# A helical minibinder against a bacterial OmpA-like domain

The surface covered in this study belonged to a bacterial OmpA-like domain-containing protein and combined loops with the face of a helix. On the target, one loop supplied F12, D13 and Y15, another supplied I49, G50 and T51, and the helix presented Y54, A57, L58 and R61. Target E97 and R100 lay at the rim.

Target sequence: MDLASLRIQFAFDDYSLSTKAKENLEKLATWMSKNPNEKIQIEGHTCDIGTSEYNLALGERRANSAKKYLEGLGISPARISTISYGEERPAVPNTDENNRSKNRRDEFVKIK

The starting minibinder had 91 residues and met this surface mainly through its second and third helices.

Starting sequence: SEEEEEGMDEEEAKDELAMRLSLLLYVARKGFKDPDIQKEIEKTFRRVARLMKRLGISMEDLLEFMEAKGLSKDPSFETVLKAVKEFIESQ

Backbone model:
């Protein structure tokens, strides 16, 4: 399973989970249930609209939304850590709204 | 969403208001003109208006309070949160 394919997107100034985001998190939970020794880190990311402090907080809320959903699907909190990078690690340059929408996301990384 | 806002307790509503207001203050200073961004800013403004109505506070009074405390220049999220809580406690 390539966890990069399961990244989830968020609307502007939003940390709620879309239907597609929930579908991806259900796939992630299924994989984690089949691989019980795996742990993940959820990285929260934003576009560049807002201050660095604002975007750090928003990224943390995005990561926590995904974590809470996985916990509701039965995944132990001990297997899920969160970090926010705010606007500091864009996937693409924040040159226009199309690109900014791609940066408003959570990424999932295997850890240990 | 409007449903998530209705489920908040008062402390969560204050936190949400501070977060949204800090963004609005930022975008007002930067003057974004992109129609797609303007549409999203309008959604955020409506969210703020609902939260302020729920908390029983006036936007004009809050902004005046924040101006009197010297917070109109690029305030941090933490500073805005503190100001919102202080303002509500003072009402």
């Amino acid at each position: 399973m390539d966890l990069a394919s399961l990244r989830i997107q968020f609307a502007f100034d939003d940390y709620s989970l879309s239907t597609k985001a929930k579908e991806n998190l259900e796939k992630l939970a299924t994989w984690m249930s089949k691989n019980p020794n795996e742990k993940i880190q959820i990285e929260g990311h934003t576009c560049d609209i807002g201050t660095s402090e604002y975007n750090l907080a928003l990224g943390e809320r995005r990561a926590n939304s995904a974590k809470k959903y996985l916990e509701g699907l039965g995944i132990s909190p001990a297997r899920i850590s969160t970090i926010s990078y705010g606007e500091e690690r864009p996937a693409v340059p924040n040159t226009d709204e199309n690109n900014r929408s791609k940066n408003r996301r959570d990424e999932f990384v295997k850890i240990k | 969403s409007e449903e998530e806002e209705e489920g908040m307790d008062e402390e969560e509503a204050k936190d949400e208001l501070a977060m949204r207001l800090s963004l609005l203050l930022y975008v007002a200073r930067k003057g974004f003109k992109d129609p797609d961004i303007q549409k999203e800013i309008e959604k955020t403004f409506r969210r703020v208006a609902r939260l302020m109505k729920r908390l029983g506070i006036s936007m004009e009074d809050l902004l005046e309070f924040m101006e009197a405390k010297g917070l109109s220049k690029d305030p941090s999220f933490e500073t805005v949160l503190k100001a919102v809580k202080e303002f509500i406690e003072s009402q």

All structures and outcomes were computed, and none was checked by experiment. A script chose the mutations for each candidate and applied them to the working design, the best up to that point. Below, residues are the binder's unless marked as the target's.

## The edge at target Y15 and R61

The first candidate, D15E/E16V/R20K, altered helix 2. D15 had grazed target R61, E16 had paired with that arginine and hydrogen-bonded to target Y15, and R20 had held target D13. The candidate was predicted to outbind the starting design and became the working design. E15 and the unchanged E12 now formed salt bridges with target R61, while V16 made only light contact. K20 kept both the salt bridge and the backbone hydrogen bond to target D13. Glutamate's extra reach may have helped at position 15, though no mutation was tested alone.

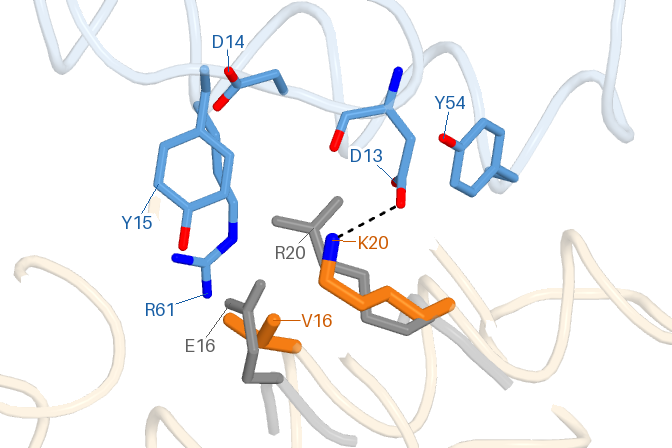
R20K and E16V near target D13, Y15 and R61, with old side chains in gray, new ones in orange and target residues in blue. Here and below, any dashes link polar atoms that lie close in one sampled model; some don't hold up in repeat predictions, and the text doesn't count them.

E4F/E15A replaced E4, which rested on target S16 near the like-charged target D14, and removed the E15 salt bridge. In the model it seemed a much weaker binder. F4 lay against target Y15, but A15 reached nothing, and T44 and R47 lost hydrogen bonds to target D13. These polar losses plausibly outweighed the aromatic contact.

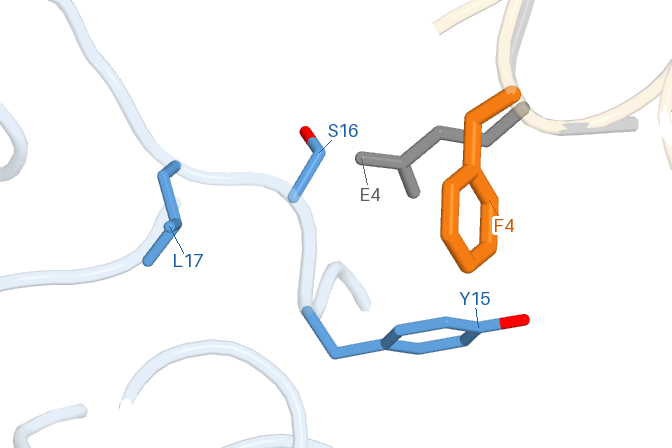
E4F beside target Y15, S16 and L17.

E4S/M8K/E15R changed the same two glutamates and M8, a loop residue that brushed target Y15. The combination was predicted to be severely detrimental to binding. No reliable bound arrangement emerged, although repulsion between R15 and target R61 was a reasonable suspect.

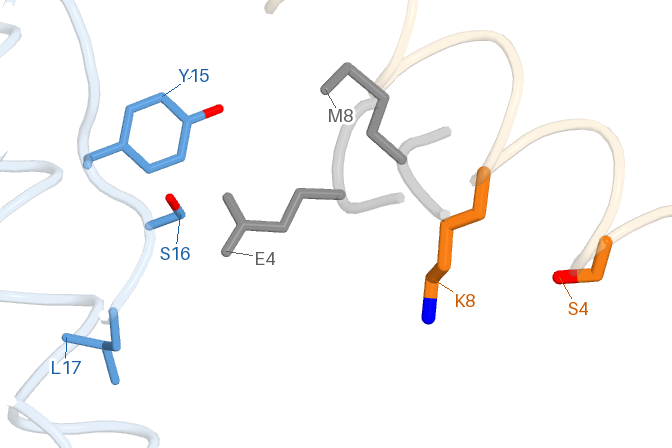
E4S and M8K near target Y15 and S16, with the variant laid onto the earlier design's pose.

## The nonpolar patch at target F12, I49 and Y54

E4M/E12Q/I37E changed E4 again, neutralized the E12 partner of target R61, and put a charge where I37 had leaned on target I49. This variant probably bound far worse, and it could not be placed with confidence. Losing a salt bridge or setting a carboxylate against a hydrocarbon side chain could each have contributed.

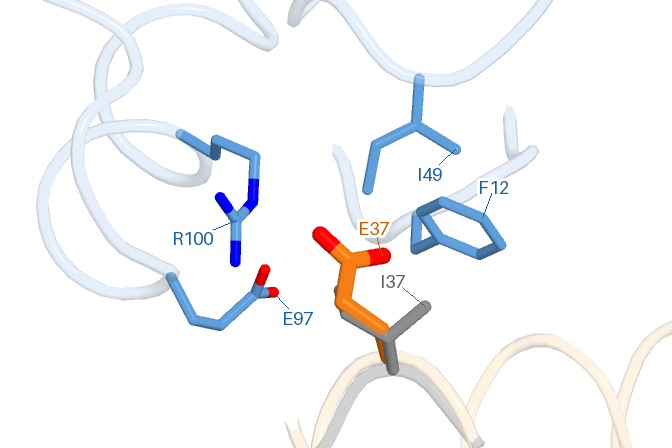
I37E near target F12, I49, E97 and R100, with the variant laid onto the earlier design's pose.

M19G/E40T shortened two side chains. M19 had lain across target Y54, A57, L58 and R61, and E40 against target F12. The computed interface was much poorer than the working design's, with no dependable docking. Glycine offers no side chain and tends to loosen helices, so it was the likelier culprit.

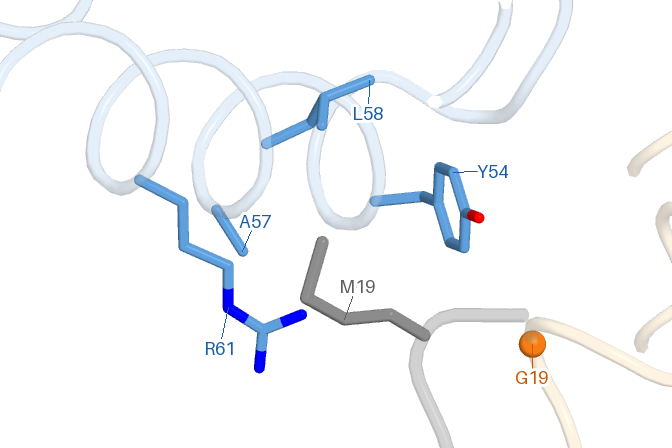
M19G facing target Y54, A57, L58 and R61.

E15N/V16L/P75N altered the E15 salt bridge, the light touch of V16 on target Y15 and R61, and the contact of P75 with target T51. It was predicted to underperform the working design by a wide margin. The model settled on no clear complex, leaving the loss of charge, added bulk and a looser loop all as possible causes.

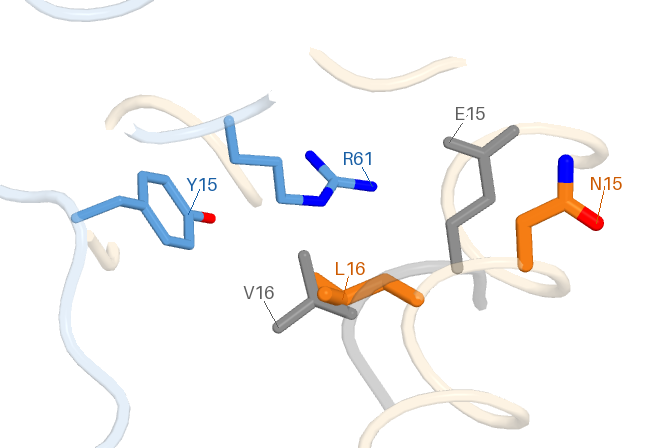
V16L and E15N beside target Y15 and R61.

In M8L/F32Y/E67K, the old residues had skimmed target Y15, rested on target I49 and made no lasting contact, respectively. The modelled variant appeared to be a stronger binder and became the working design. L8 lightly touched target Y15 and R61, Y32 kept a ring on target I49, and K67 made no steady contact. F77 left target A57 and gained a backbone hydrogen bond with target E53. These small shifts did not clearly explain the gain.

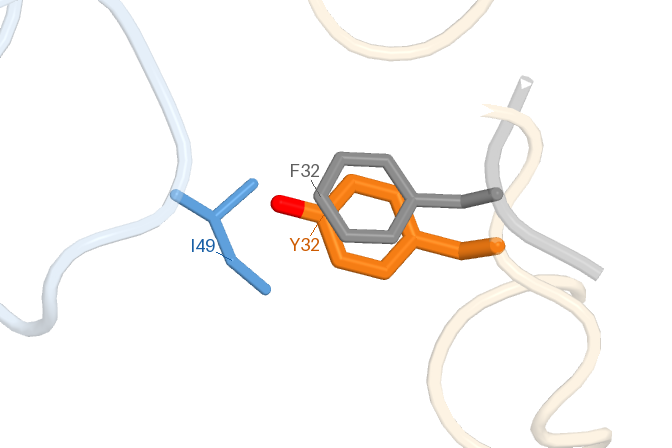
F32Y beside target I49.

V16A/L23I trimmed V16, by then resting on target R61, and reshaped L23, which sat among target F12, D13, I49 and Y54. The pair was predicted to be roughly neutral for binding and was not kept. A16 lost its contact, but I23 retained all four partners, while small gains and losses elsewhere seemed to balance. Position 23 apparently accepted either aliphatic isomer.

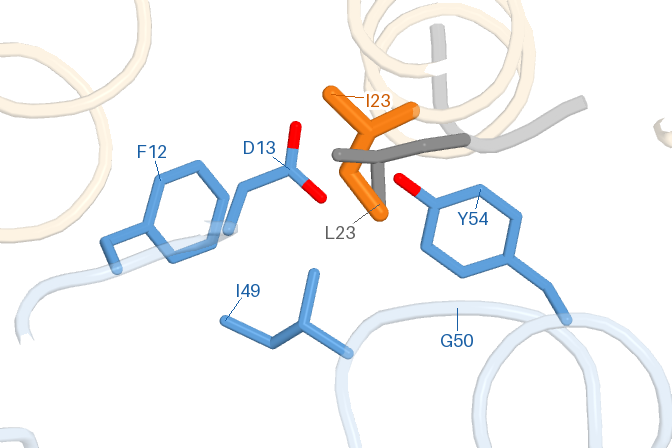
L23I among target F12, D13, I49 and Y54.

## The turn at target G50 and the outer helices

Y26H/E40Y replaced the tyrosine spanning target I49, G50 and T51, and the glutamate against target F12. The variant probably bound much less well. H26 hydrogen-bonded to the backbone of target G50 but no longer covered its neighbours. Y40 stayed on target F12 and hydrogen-bonded to target E97. Meanwhile, the E15 salt bridge disappeared and M19 left target A57 and L58. The new hydrogen bonds apparently did not repay these losses.

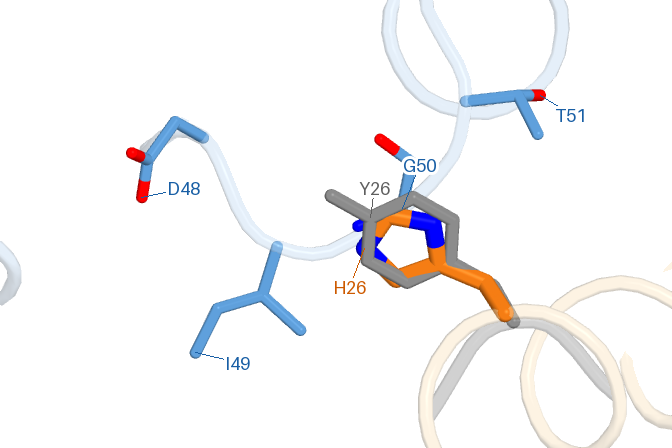
Y26H at the turn formed by target D48, I49, G50 and T51.

Y26Q/F77K/E78Y changed that tyrosine along with F77, which had a backbone hydrogen bond with target E53, and E78, which lay near the same acid. Its modelled interface fell far below the working design's. Q26 touched target G50 and T51 and hydrogen-bonded to the latter's backbone, but missed target I49. Neither K77 nor Y78 held a contact. Again, a smaller polar residue seemed a poor substitute for the broad ring.

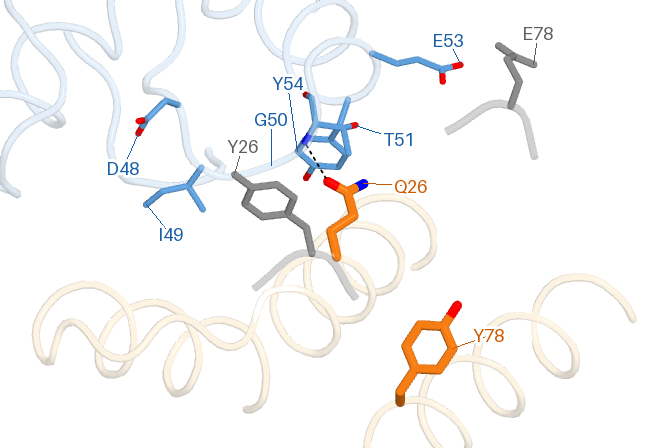
Y26Q and E78Y near target I49, G50, T51, E53 and Y54.

K69R/K85E exchanged lysines in helices 4 and 5, neither of which had steadily touched the target. It was predicted to outbind the working design by a large margin and took its place. The new residues made no steady contacts either, and the F77 hydrogen bond was lost. The contacts offered no explanation, though an effect on the binder's own fold or overall charge was conceivable.

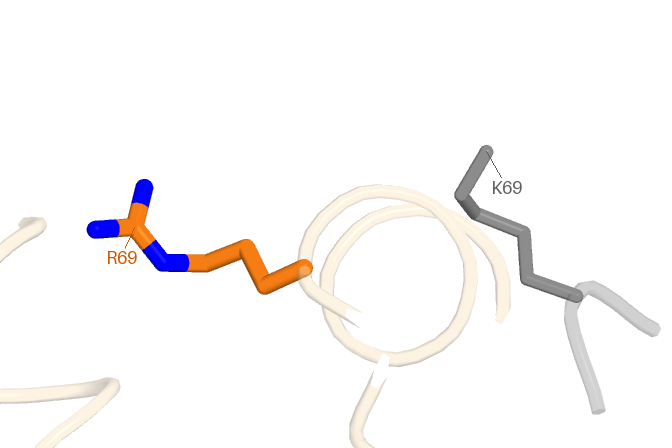
K69R, with the old binder laid onto the new pose and no target residue close enough to be drawn.

E5Y/Y26L/T44H replaced E5, which grazed target Y15, the tyrosine on the turn, and T44, which hydrogen-bonded to target D13. By prediction, it seemed a far weaker binder, and no trustworthy complex was obtained. Leucine may have covered the turn poorly, or histidine may have crowded the aspartate.

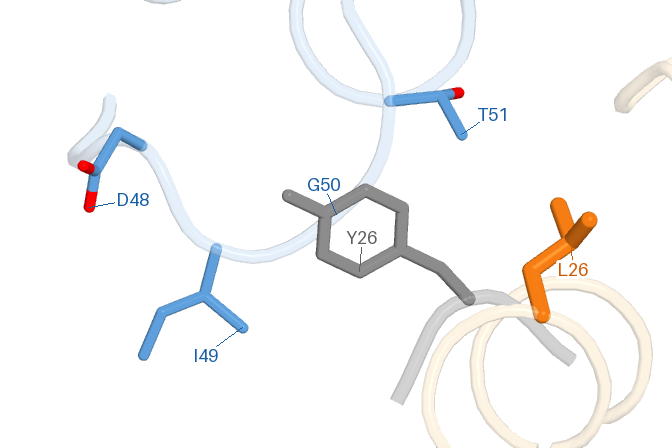
Y26L beside target I49, G50 and T51.

## Target D13 and the flanking contacts

E3P/K20Y/E40D altered the slight contact of E3 with target K22, the salt bridge from K20 to target D13, and E40 on target F12. The set was predicted to harm binding greatly. P3 made no steady contact. Y20 hydrogen-bonded to the backbone of target D13 but could not pair with its charge, and R47 lost its bond to that backbone. D40 still touched target F12 but sat near the acidic target E97. Poorer charge matching was the likely cost.

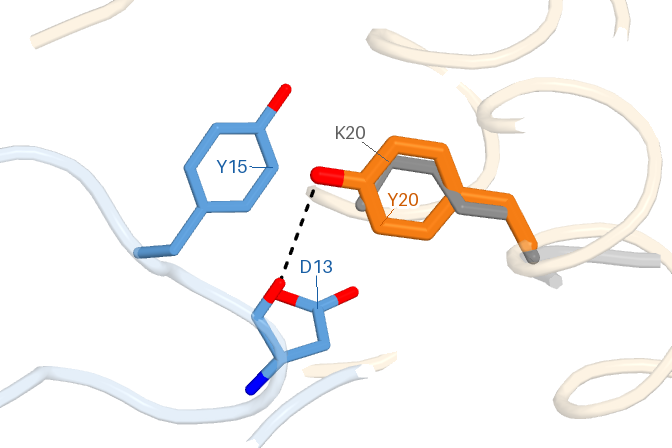
K20Y beside target D13 and Y15.

M19F/T44S enlarged the residue lying on target Y54, A57 and L58 and shrank the one bonded to target D13. This variant probably bound far worse as well. F19 additionally reached target Y15 and R61, but the binder shifted, S44 touched target F12 instead of target D13, and the K20 salt bridge broke. The rigid ring may have pushed the binder out of register despite touching more residues.

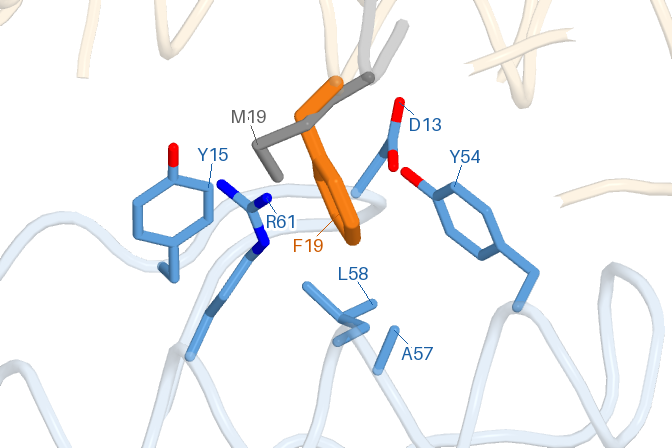
M19F near target Y15, Y54, A57, L58 and R61, with the old binder laid onto the new pose.

L8I/I37A changed two residues with only glancing contacts, L8 to target Y15 and R61, and I37 to target I49 and R100. The computed interface was much worse than the working design's. I8 and V16 no longer touched target R61, A37 remained peripheral, and E40 approached the like charge of target E97. Such modest changes hardly accounted for so large a drop.

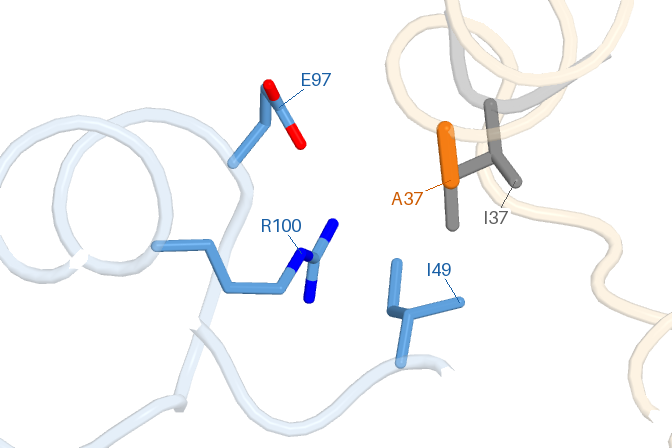
I37A near target I49, E97 and R100.

E4R/E15K/Y32N reversed the charges of E4, on target Y15 and S16, and E15, now only brushing target R61. It also removed the ring from target I49. It was predicted to underperform the working design badly and yielded no convincing placement. Repulsion from target R61 and lost nonpolar cover were both plausible.

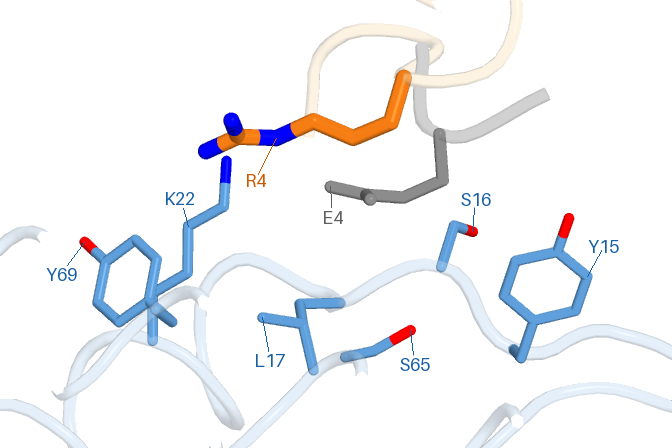
E4R near target Y15, S16 and K22.

## The assembled interface

The best design overall carried M8L/D15E/E16V/R20K/F32Y/E67K/K69R/K85E. Its interface was modelled with confidence, and it was predicted to bind far better than the starting design.

Final sequence: SEEEEEGLDEEEAKEVLAMKLSLLLYVARKGYKDPDIQKEIEKTFRRVARLMKRLGISMEDLLEFMKARGLSKDPSFETVLKAVEEFIESQ

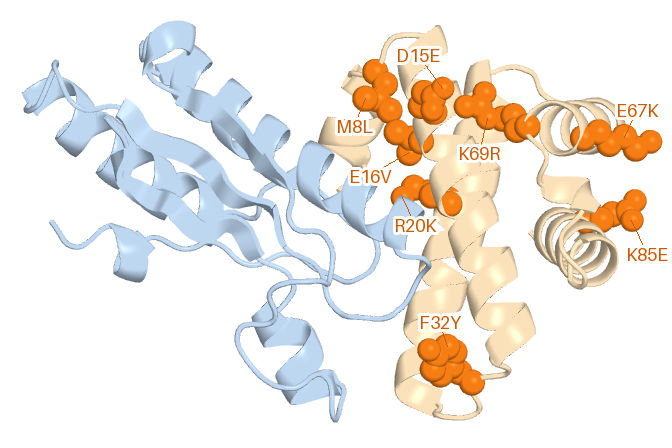
The whole final complex, with the target in pale blue, the binder in pale orange and side chains that differ from the start as orange spheres.

Because mutations always came in groups, the preferences at single positions remained inferences. The predictions favored a nonpolar ridge along helix 2: flexible methionine at 19 against target Y54, A57 and L58, leucine or isoleucine at 23 between target F12, I49 and Y54, and tyrosine at 26 across the target I49 to T51 turn. An aromatic ring at 32 added cover on target I49. Around target D13, they favored a positive residue at 20, threonine at 44 and arginine at 47, which also paired with target D14. Glutamate was preferred at 4, near target Y15 and S16, at 15, near target R61, and at 40, against target F12.

The predictions disfavored candidates that put a positive or neutral residue at 15, glycine or phenylalanine at 19, or a smaller side chain at 26 or 37, and those that weakened the hold on target D13. They also favored R69 and E85 together, which suggested that positions away from the contact surface deserve attention too.